How can an antibody grip a surface that is both highly charged and partly oily? This site, on a DUF982 domain-containing protein from the Rhizobium/Agrobacterium group, sets a helix rich in lysine and arginine beside glutamates, nonpolar side chains and a strand. Any charge that a binder buries here needs a partner to make up for lost water.

Target: MPLNDVPWTLPVRIRLQCGLERTFTGAYDALDFLENEWPLRHGKRHERAVKTCRGVLNGIIPSTVAREAFVAACLEAGMPSVLAPWKGKPKTHPARPARLVAH

Starting antibody Fv: VH: QVQLQQWGAGLLKPSETLSLTCAVYGVFYSFSILYWIRQPPGKGLEWIGEINVLGDNYYNPSLKSRVTISVDTSKNQFSLKLSSVTAADTAVYYCARQVFKILYPIYQLHVIWGQGTMVTVSS VL: DIQMTQSPSSLSASVGDRVTITCRASQSYSPSLNWYQQKPGKAPKLLIYAASMKASGVPSRFSGSGSGTDFTLTISSLQPEDFATYYCQQSSSDSDTFGQGTKLEIK

Co-folded model of the target and the binder:
């Protein structure tokens, strides 16, 4: 089955613990961050975000559920959502550097 | 905007099962976390547990053997059952809901509380 | 299991005073600490989340700080409506814990 990585209509901009800001555009790049780049111990919000992002990619969970769960997990880790610099229309990112692990 | 309404029996005898229900009004797609929290008269808040719309639940270890939290997504309701009650379970019981409201570009955390239900367990 | 200890347990203060309430966790955990305000007969109200983020509609006089095991709620200039009980709350991997509360009374 192809992955159901439809971009979020409302991307999430997160201030990382290092102070840099990063924009997440869908469940795929959010899940990659949750699994491979997470800076802290896994809390219960992290577990929920992983499950919901996987559910989106498998086509069984609405994309907005994963977006909200991801924001909650990031906030639990001290990485709040922040203002995006306004530069006109959001850019599109058609390719991703890494593949999700199939289940 | 989003409101919670809760109900259930307020007077119990020892050994009975407490059963409370909370209805969630408003945003259908924004469930993230649904809580039960209690407060004995004159005392502090105690987290009982939580559930999400996917059915994952987490319970206070001190209550876990007696607690069940469940969700009915067809009715937008979630419930608390606490078995084998004693006088120590006398408290105001609250349901609560954590949601994010999007005021693009910022996601704001909101926690919405029910009005509380006083539950008294007779001695 | 994380235990939360608030200090002080009660406090008397006057309108205009600067007030500091502390919350200490028994273990160092992520900065997922919340602060709630509760008035008698009412449900709690979220003031601060993630240690330092103000909830919607919370006046600028409220601020939160801290990390690791030590967290602080500050009210820079007390108003009459601020007399209430304040609770910290922290999540762990499988549970949440509230502090025992700090009652703030009119002097």
């Amino acid at each position: 089955m192809p992955l159901n990585d439809v971009p979020w209509t409302l991307p999430v901009r997160i201030r990382l613990q290092c102070g840099l800001e990063r924009t997440f555009t869908g469940a795929y790049d959010a899940l990659d961050f949750l699994e491979n780049e997470w800076p802290l111990r896994h809390g219960k919000r992290h577990e929920r975000a992983v499950k919901t992002c996987r559910g989106v990619l498998n086509g069984i969970i609405p994309s907005t559920v994963a977006r909200e769960a991801f924001v909650a997990a990031c906030l639990e880790a001290g990485m709040p959502s922040v203002l995006a610099p306004w530069k006109g229309k959001p850019k599109t990112h058609p390719a991703r550097p890494a593949r999700l692990v199939a289940h | 905007q989003v409101q919670l309404q809760q109900w259930g029996a307020g007077l119990l005898k020892p050994s009975e099962t407490l059963s409370l229900t909370c209805a969630v009004y408003g945003v259908f797609y924004s469930f993230s976390i649904l809580y039960w929290i209690r407060q004995p008269p004159g005392k502090g808040l105690e987290w009982i547990g939580e559930i999400n719309v996917l059915g994952d639940n987490y319970y206070n270890p001190s209550l876990k053997s007696r607690v069940t939290i469940s969700v009915d997504t067809s009715k937008n309701q979630f419930s608390l059952k606490l078995s084998s009650v004693t006088a120590a379970d006398t408290a105001v019981y609250y349901c609560a809901r954590q949601v994010f409201k999007i005021l693009y570009p910022i996601y704001q955390l909101h926690v919405i509380w029910g009005q509380g239900t006083m539950v008294t367990v007779s001695s | 299991d994380i235990q939360m200890t608030q200090s002080p347990s009660s406090l008397s203060a006057s309108v205009g005073d600067r007030v500091t309430i502390t919350c200490r966790a028994s273990q160092s955990y992520s900065p997922s600490l919340n602060w709630y305000q509760q008035k008698p007969g009412k449900a709690p109200k979220l003031l601060i989340y993630a240690a330092s983020m103000k909830a919607s509609g919370v006046p600028s006089r409220f601020s939160g700080s801290g990390s690791g095991t030590d967290f602080t709620l500050t009210i820079s200039s007390l108003q009459p409506e601020d007399f209430a009980t304040y609770y910290c709350q922290q999540s762990s991997s499988d549970s949440d814990t509230f502090g025992q509360g700090t009652k703030l009374e009119i002097k």

Every structure and binding change here comes from a computational model, and none has been observed. HC and LC mark heavy- and light-chain residues, numbered sequentially along each chain; residues without a prefix are the target's. Each variant is made from and compared with the incumbent, the best design so far, which stays unless a replacement is named.

## HC 106 and LC 92

Is the variant with HC I106V and LC S92L a weaker or stronger partner for the target? HC I106, in CDR-H3, rests on L83, while LC S92, in CDR-L3, grazes K44.

Prediction: Stronger, it appears, and it becomes the incumbent. The valine touches both V82 and L83, and the leucine lies against R41 and E76. Added packing may outweigh a lost hydrogen bond from LC S30 to the E76 backbone, though neither change is tested alone.

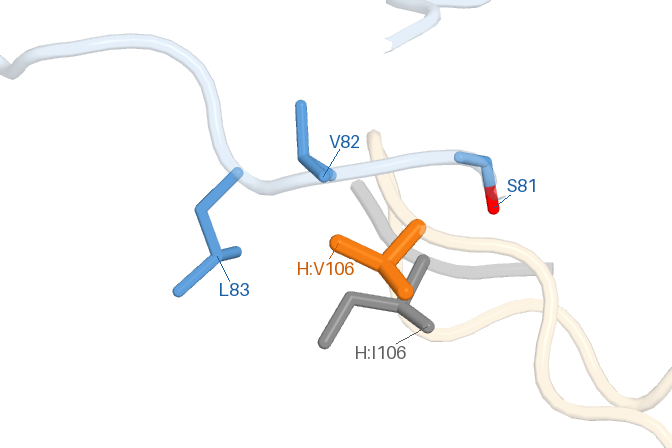
HC I106V beside S81, V82 and L83, with the old side chain gray, the new one orange and target residues blue. Throughout, dashed lines are the polar contacts of just the one model drawn; a bond that most other predictions lack is treated as absent in the text.

## HC 98

How would binding shift if the binder took on HC Q98E? This CDR-H3 glutamine only brushes R45.

Prediction: It would probably not shift. The glutamate forms a salt bridge with R45, but HC E50 loses its own, so one ion pair seems simply to replace another.

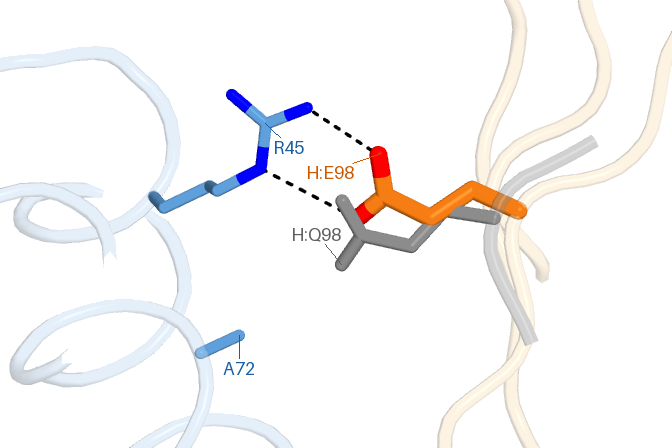
HC Q98E with R45 and A72.

## HC 109 and LC 31

Should HC L109Y with LC P31D be avoided? HC L109, in CDR-H3, sits against L75, and LC P31, in CDR-L1, against A77.

Prediction: Yes, binding drops. The model cannot place this variant reliably, so contacts offer no explanation. A bulkier ring might crowd L75, or an aspartate might be unwelcome near E76.

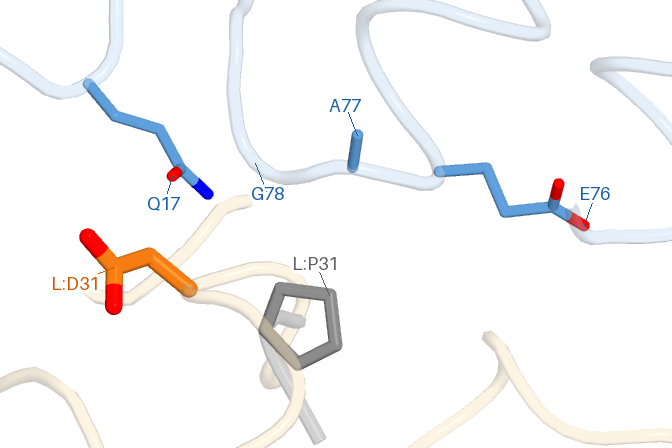
LC P31D with Q17, E76, A77 and G78.

## HC 50 and HC 56

Will the target be bound less tightly after HC E50L and D56G? In CDR-H2, HC E50 forms salt bridges with K44 and R45, and HC D56 lightly touches K51.

Prediction: Yes, far less tightly. No dependable pose emerges. Removing two acids that face the basic helix plausibly leaves its charges without partners, though the loss cannot be divided between them.

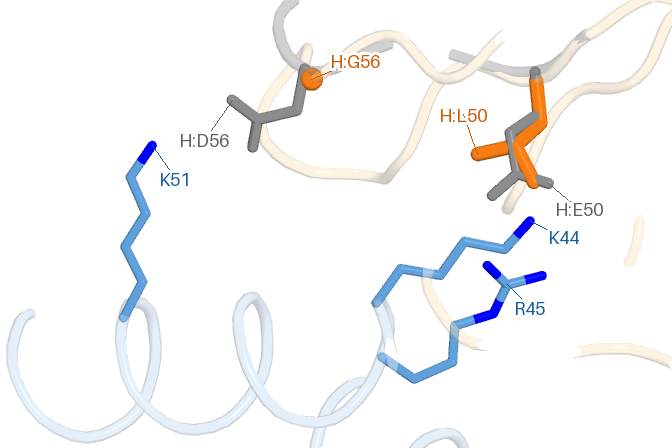
HC E50L and D56G, laid onto the earlier pose, with K44, R45 and K51.

## HC 52

How would you describe the impact of HC N52D on binding? This CDR-H2 asparagine lies against R48.

Prediction: Positive, most likely, and the variant becomes the incumbent. The aspartate forms a salt bridge with R48, and HC E50 gains one too. Adding negative charge with almost no change in shape seems to suit this arginine.

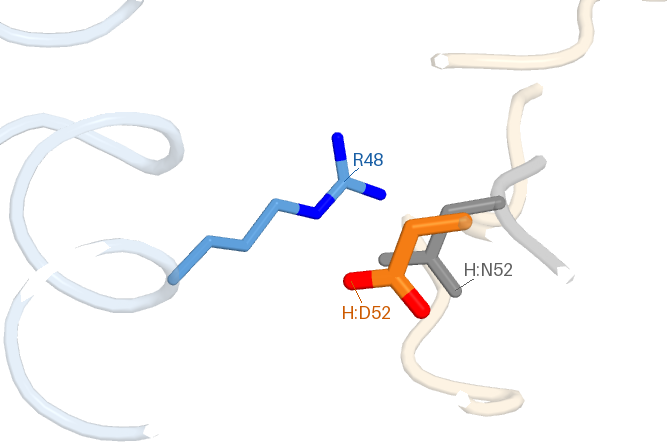
HC N52D with R48.

## HC 31 and LC 50

Do HC F31E and LC A50L make a weaker or stronger partner? HC F31, in CDR-H1, contacts R48, V65, E68 and A69, and its backbone hydrogen-bonds to E68. LC A50, in CDR-L2, touches L75.

Prediction: Much weaker, it appears. The leucine keeps the L75 contact, but the glutamate lands close to E68 and the pose moves. Repulsion and lost aromatic packing are plausible causes, although the leucine may contribute.

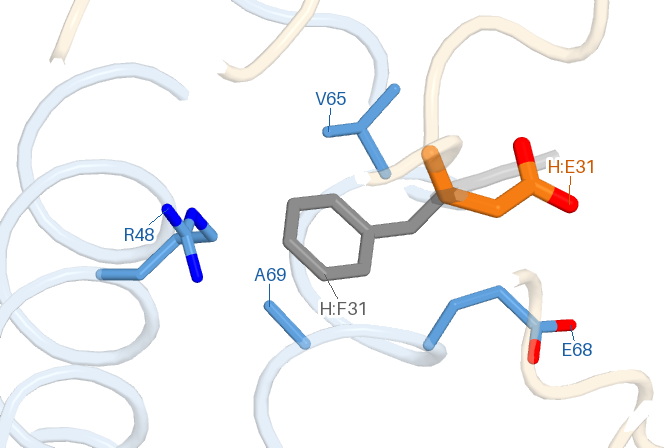
HC F31E with R48, V65, E68 and A69.

## HC 33 and HC 98

How would binding shift with HC I33Q and Q98E? HC I33, in CDR-H1, presses on R45, while HC Q98 skims R45 and A72.

Prediction: It would likely weaken. The new glutamine contacts R48 instead, and HC E98 again takes over the R45 salt bridge from HC E50. Since HC Q98E alone looks neutral on an earlier incumbent, suspicion falls on the loss of isoleucine packing.

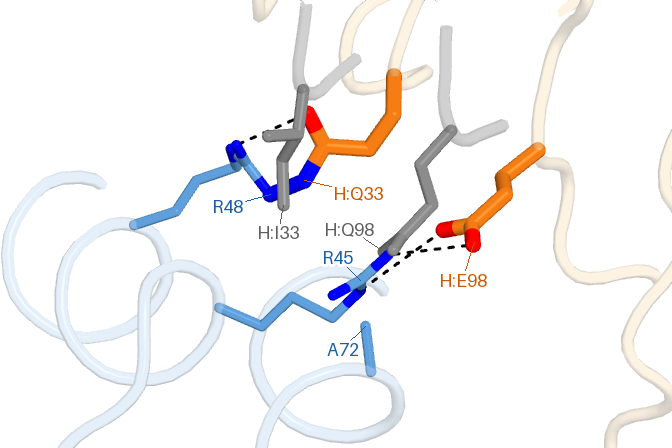
HC I33Q and Q98E with R45, R48 and A72.

## HC 31 and LC 30

Should HC F31Y with LC S30D be avoided? HC F31 lies among R48, V65, E68 and A69, and LC S30, in CDR-L1, hydrogen-bonds to the E76 backbone.

Prediction: No, the pair boosts binding and gives the new incumbent. The tyrosine stays on E68 and A69, while the aspartate finds no lasting contact. The pose shifts, pairing HC D56 with R48 and bringing HC I102 and Y104 onto L83. The gain may come from this resettling more than from either new side chain's contacts.

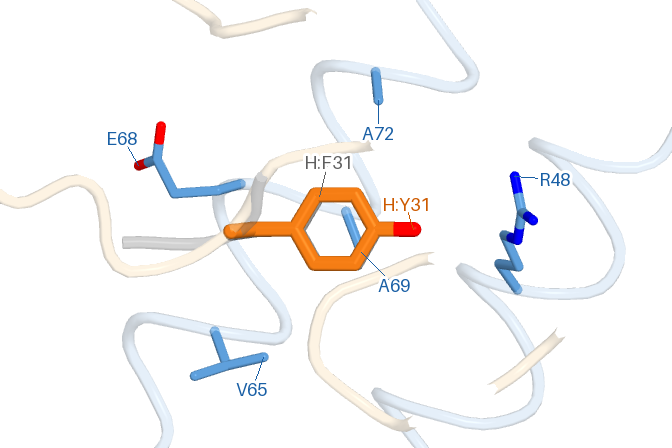
HC F31Y with R48, V65, E68, A69 and A72.

## HC 54 and HC 58

Will the target be held less tightly after HC L54F and Y58D? In CDR-H2, HC L54 grazes T52, I61 and V65, while HC Y58 lies along K44 and R48 and hydrogen-bonds to E47.

Prediction: Yes, much less tightly. The phenylalanine packs against I61 and V65, but the aspartate keeps only K44, and CDR-H3 loses contacts with L83 as the pose moves. Either change could be responsible; an acid near E47 may be a poor substitute for a ring that covers long basic side chains.

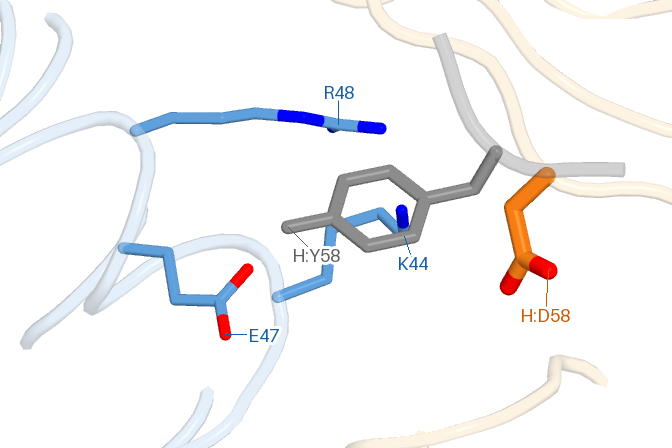
HC Y58D with K44, E47 and R48.

## HC 31 and HC 104

What is the impact of HC Y31F with Y104H? HC Y31 contacts E68 and A69, and HC Y104, in CDR-H3, rests on L83.

Prediction: Negative, most likely. The phenylalanine keeps both contacts and adds A72, but the histidine hardly reaches L83, and HC D56 loses its salt bridge with R48. Thinner packing at the strand may matter, though the missing hydroxyl at HC 31 could too.

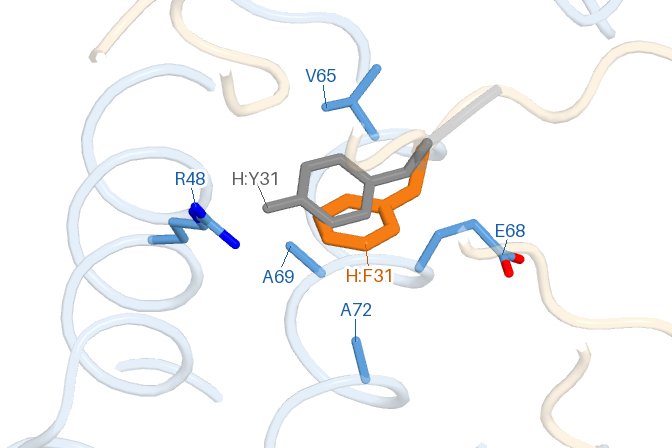
HC Y31F with R48, V65, E68, A69 and A72.

## LC 91

Is the LC S91T variant a weaker or stronger partner? This CDR-L3 serine is only fleetingly near K44, R45 and E76.

Prediction: Apparently neither. The threonine makes no persistent contact, so its extra methyl group probably has little to gain or disturb.

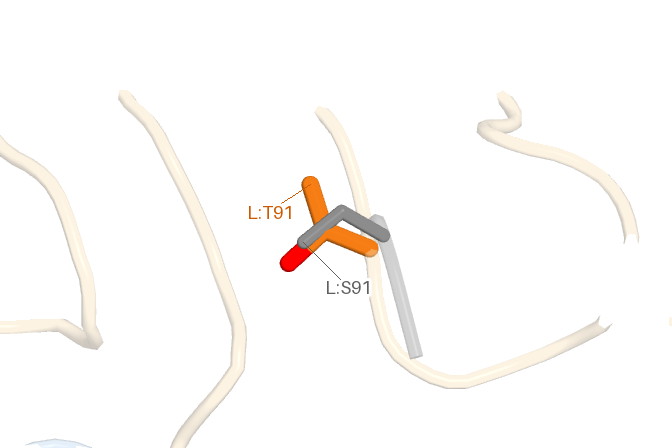
LC S91T, with the old binder laid onto the new pose and no target residue near enough to draw.

## LC 49

How would binding shift if the binder took on LC Y49G? This framework tyrosine leans on L75.

Prediction: It would likely weaken. Glycine cannot reach the target, and although HC L109 picks up L75, HC Y107 loses contacts with E68 and V82. The ring may both cover L75 and help support CDR-H3.

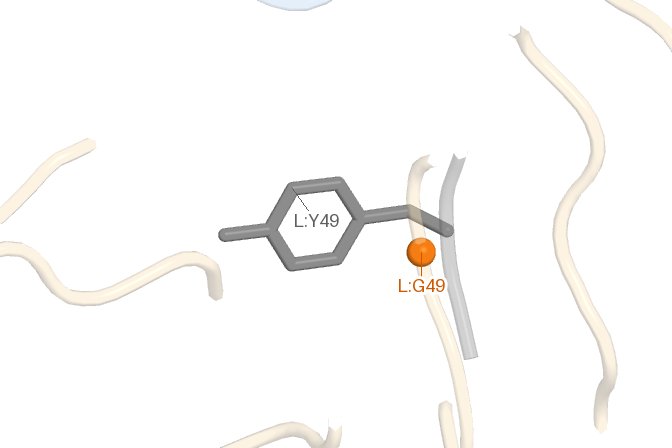
LC Y49G, with the old binder laid onto the new pose and no target residue near enough to draw.

## HC 31 and LC 31

Should HC Y31F with LC P31L be avoided? HC Y31 sits on E68 and A69, and LC P31 on L40 and A77.

Prediction: Yes, binding drops sharply. The phenylalanine still meets the helix, but the leucine only brushes E76, and HC Y107 loses hydrogen bonds to E68 and the S81 backbone. Proline may hold CDR-L1 in a useful shape, as both variants replacing it fare worse, but each carries a second change.

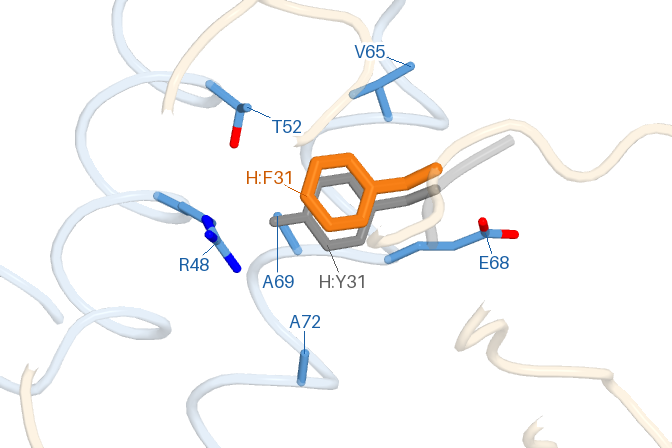
HC Y31F with R48, T52, V65, E68, A69 and A72.

## HC 52 and LC 93

Will the target be bound less tightly after HC D52E and LC S93K? HC D52 pairs with R48, and LC S93, in CDR-L3, grazes K44.

Prediction: Yes, far less tightly, even though the lysine gains a salt bridge with E47. The longer glutamate switches its salt bridge to R45, and HC E50 and D56 also lose bonds to R48. Disrupting that network is a plausible cause, as is placing a lysine near K44.

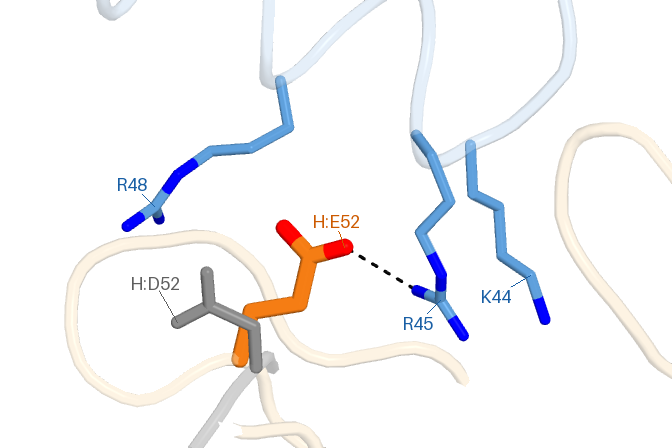
HC D52E with K44, R45 and R48.

## HC 106

How would you describe the impact of HC V106W? The valine rests on V82.

Prediction: Negative, most likely. Tryptophan reaches P80 as well as V82, but HC Y104 leaves L83 and HC Y107 loses a hydrogen bond to R67. The large ring seems to unsettle its neighbours in the loop.

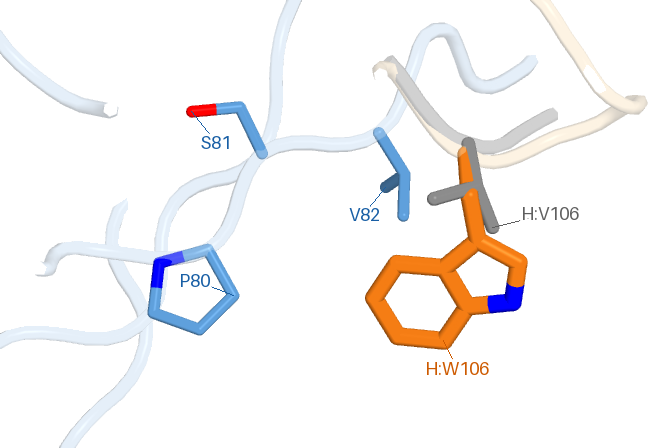
HC V106W with P80, S81 and V82.

## HC 52 and HC 105

Do HC D52N and P105W make a weaker or stronger partner? HC D52 has its salt bridge with R48, and HC P105, in CDR-H3, shares a backbone hydrogen bond with L83.

Prediction: Weaker, it appears. Tryptophan keeps that bond and packs on L83, though HC Y104 loses its contact there. The asparagine gives up the salt bridge, undoing an earlier gain, which could explain the drop and leaves the tryptophan's effect uncertain.

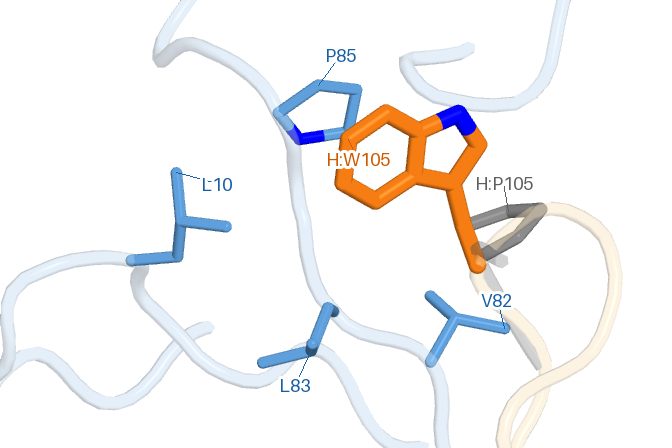
HC P105W with L10, V82, L83 and P85.

## HC 30 and HC 100

How would binding shift with HC S30P and F100L? HC S30, in CDR-H1, skims T64, V65 and E68, while HC F100, in CDR-H3, contacts A72 and L75.

Prediction: It would probably strengthen, making this the incumbent. Proline settles against all three residues that the serine skims. Leucine fits against E68, V71 and A72, and HC L109 and LC M53 take up L75. Closer packing along this helix is the likely benefit, though the two changes cannot be separated.

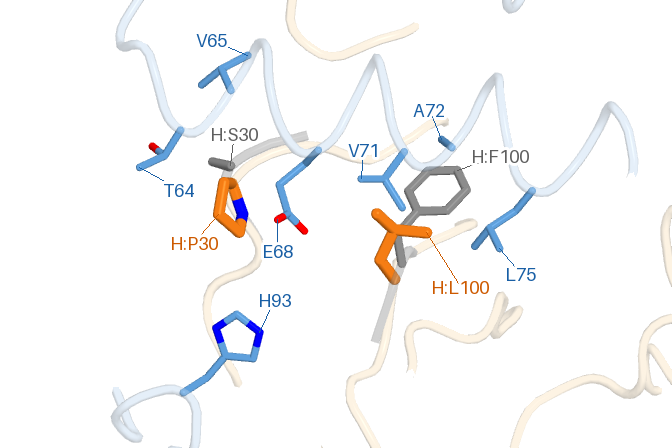
HC F100L and S30P, with the old binder laid onto the new pose, beside T64, V65, E68, V71, A72 and L75.

## What does this target want?

The best design overall carries HC S30P, F31Y, N52D, F100L and I106V, with LC S30D and S92L. It has a confidently modelled interface and is predicted to bind far better than the start.

Its sequence: VH: QVQLQQWGAGLLKPSETLSLTCAVYGVFYPYSILYWIRQPPGKGLEWIGEIDVLGDNYYNPSLKSRVTISVDTSKNQFSLKLSSVTAADTAVYYCARQVLKILYPVYQLHVIWGQGTMVTVSS VL: DIQMTQSPSSLSASVGDRVTITCRASQSYDPSLNWYQQKPGKAPKLLIYAASMKASGVPSRFSGSGSGTDFTLTISSLQPEDFATYYCQQSLSDSDTFGQGTKLEIK

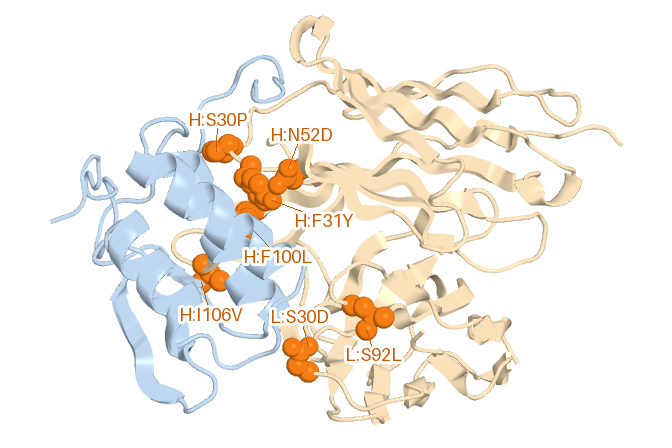
The final complex, with the target pale blue, the binder pale orange and side chains that differ from the start as orange spheres.

The predictions favor well-placed acids facing the basic helix. HC E50 pairs with K44, R45 and R48, HC D56 with K51, and LC D96 with K44. The clearest single gain is a short aspartate at HC 52, opposite R48. HC I33 and Y58 add packing against these long side chains.

Along the helix from T64 to L75, the model favors nonpolar and aromatic side chains: proline at HC 30, tyrosine at HC 31, leucines at HC 100 and 109, and tyrosine at LC 49. At the strand, HC P105 and Y107 make backbone hydrogen bonds to L83 and S81, and a compact side chain suits HC 106.

The predictions argue against tryptophan at HC 106 and against removing the ring at LC 49. Less certainly, because the evidence comes from paired changes, they discourage stripping acids from CDR-H2, lengthening HC D52, replacing LC P31, and putting acids at HC 31 or 58, near E68 or E47. A new salt bridge is not expected to help if it merely displaces an existing one.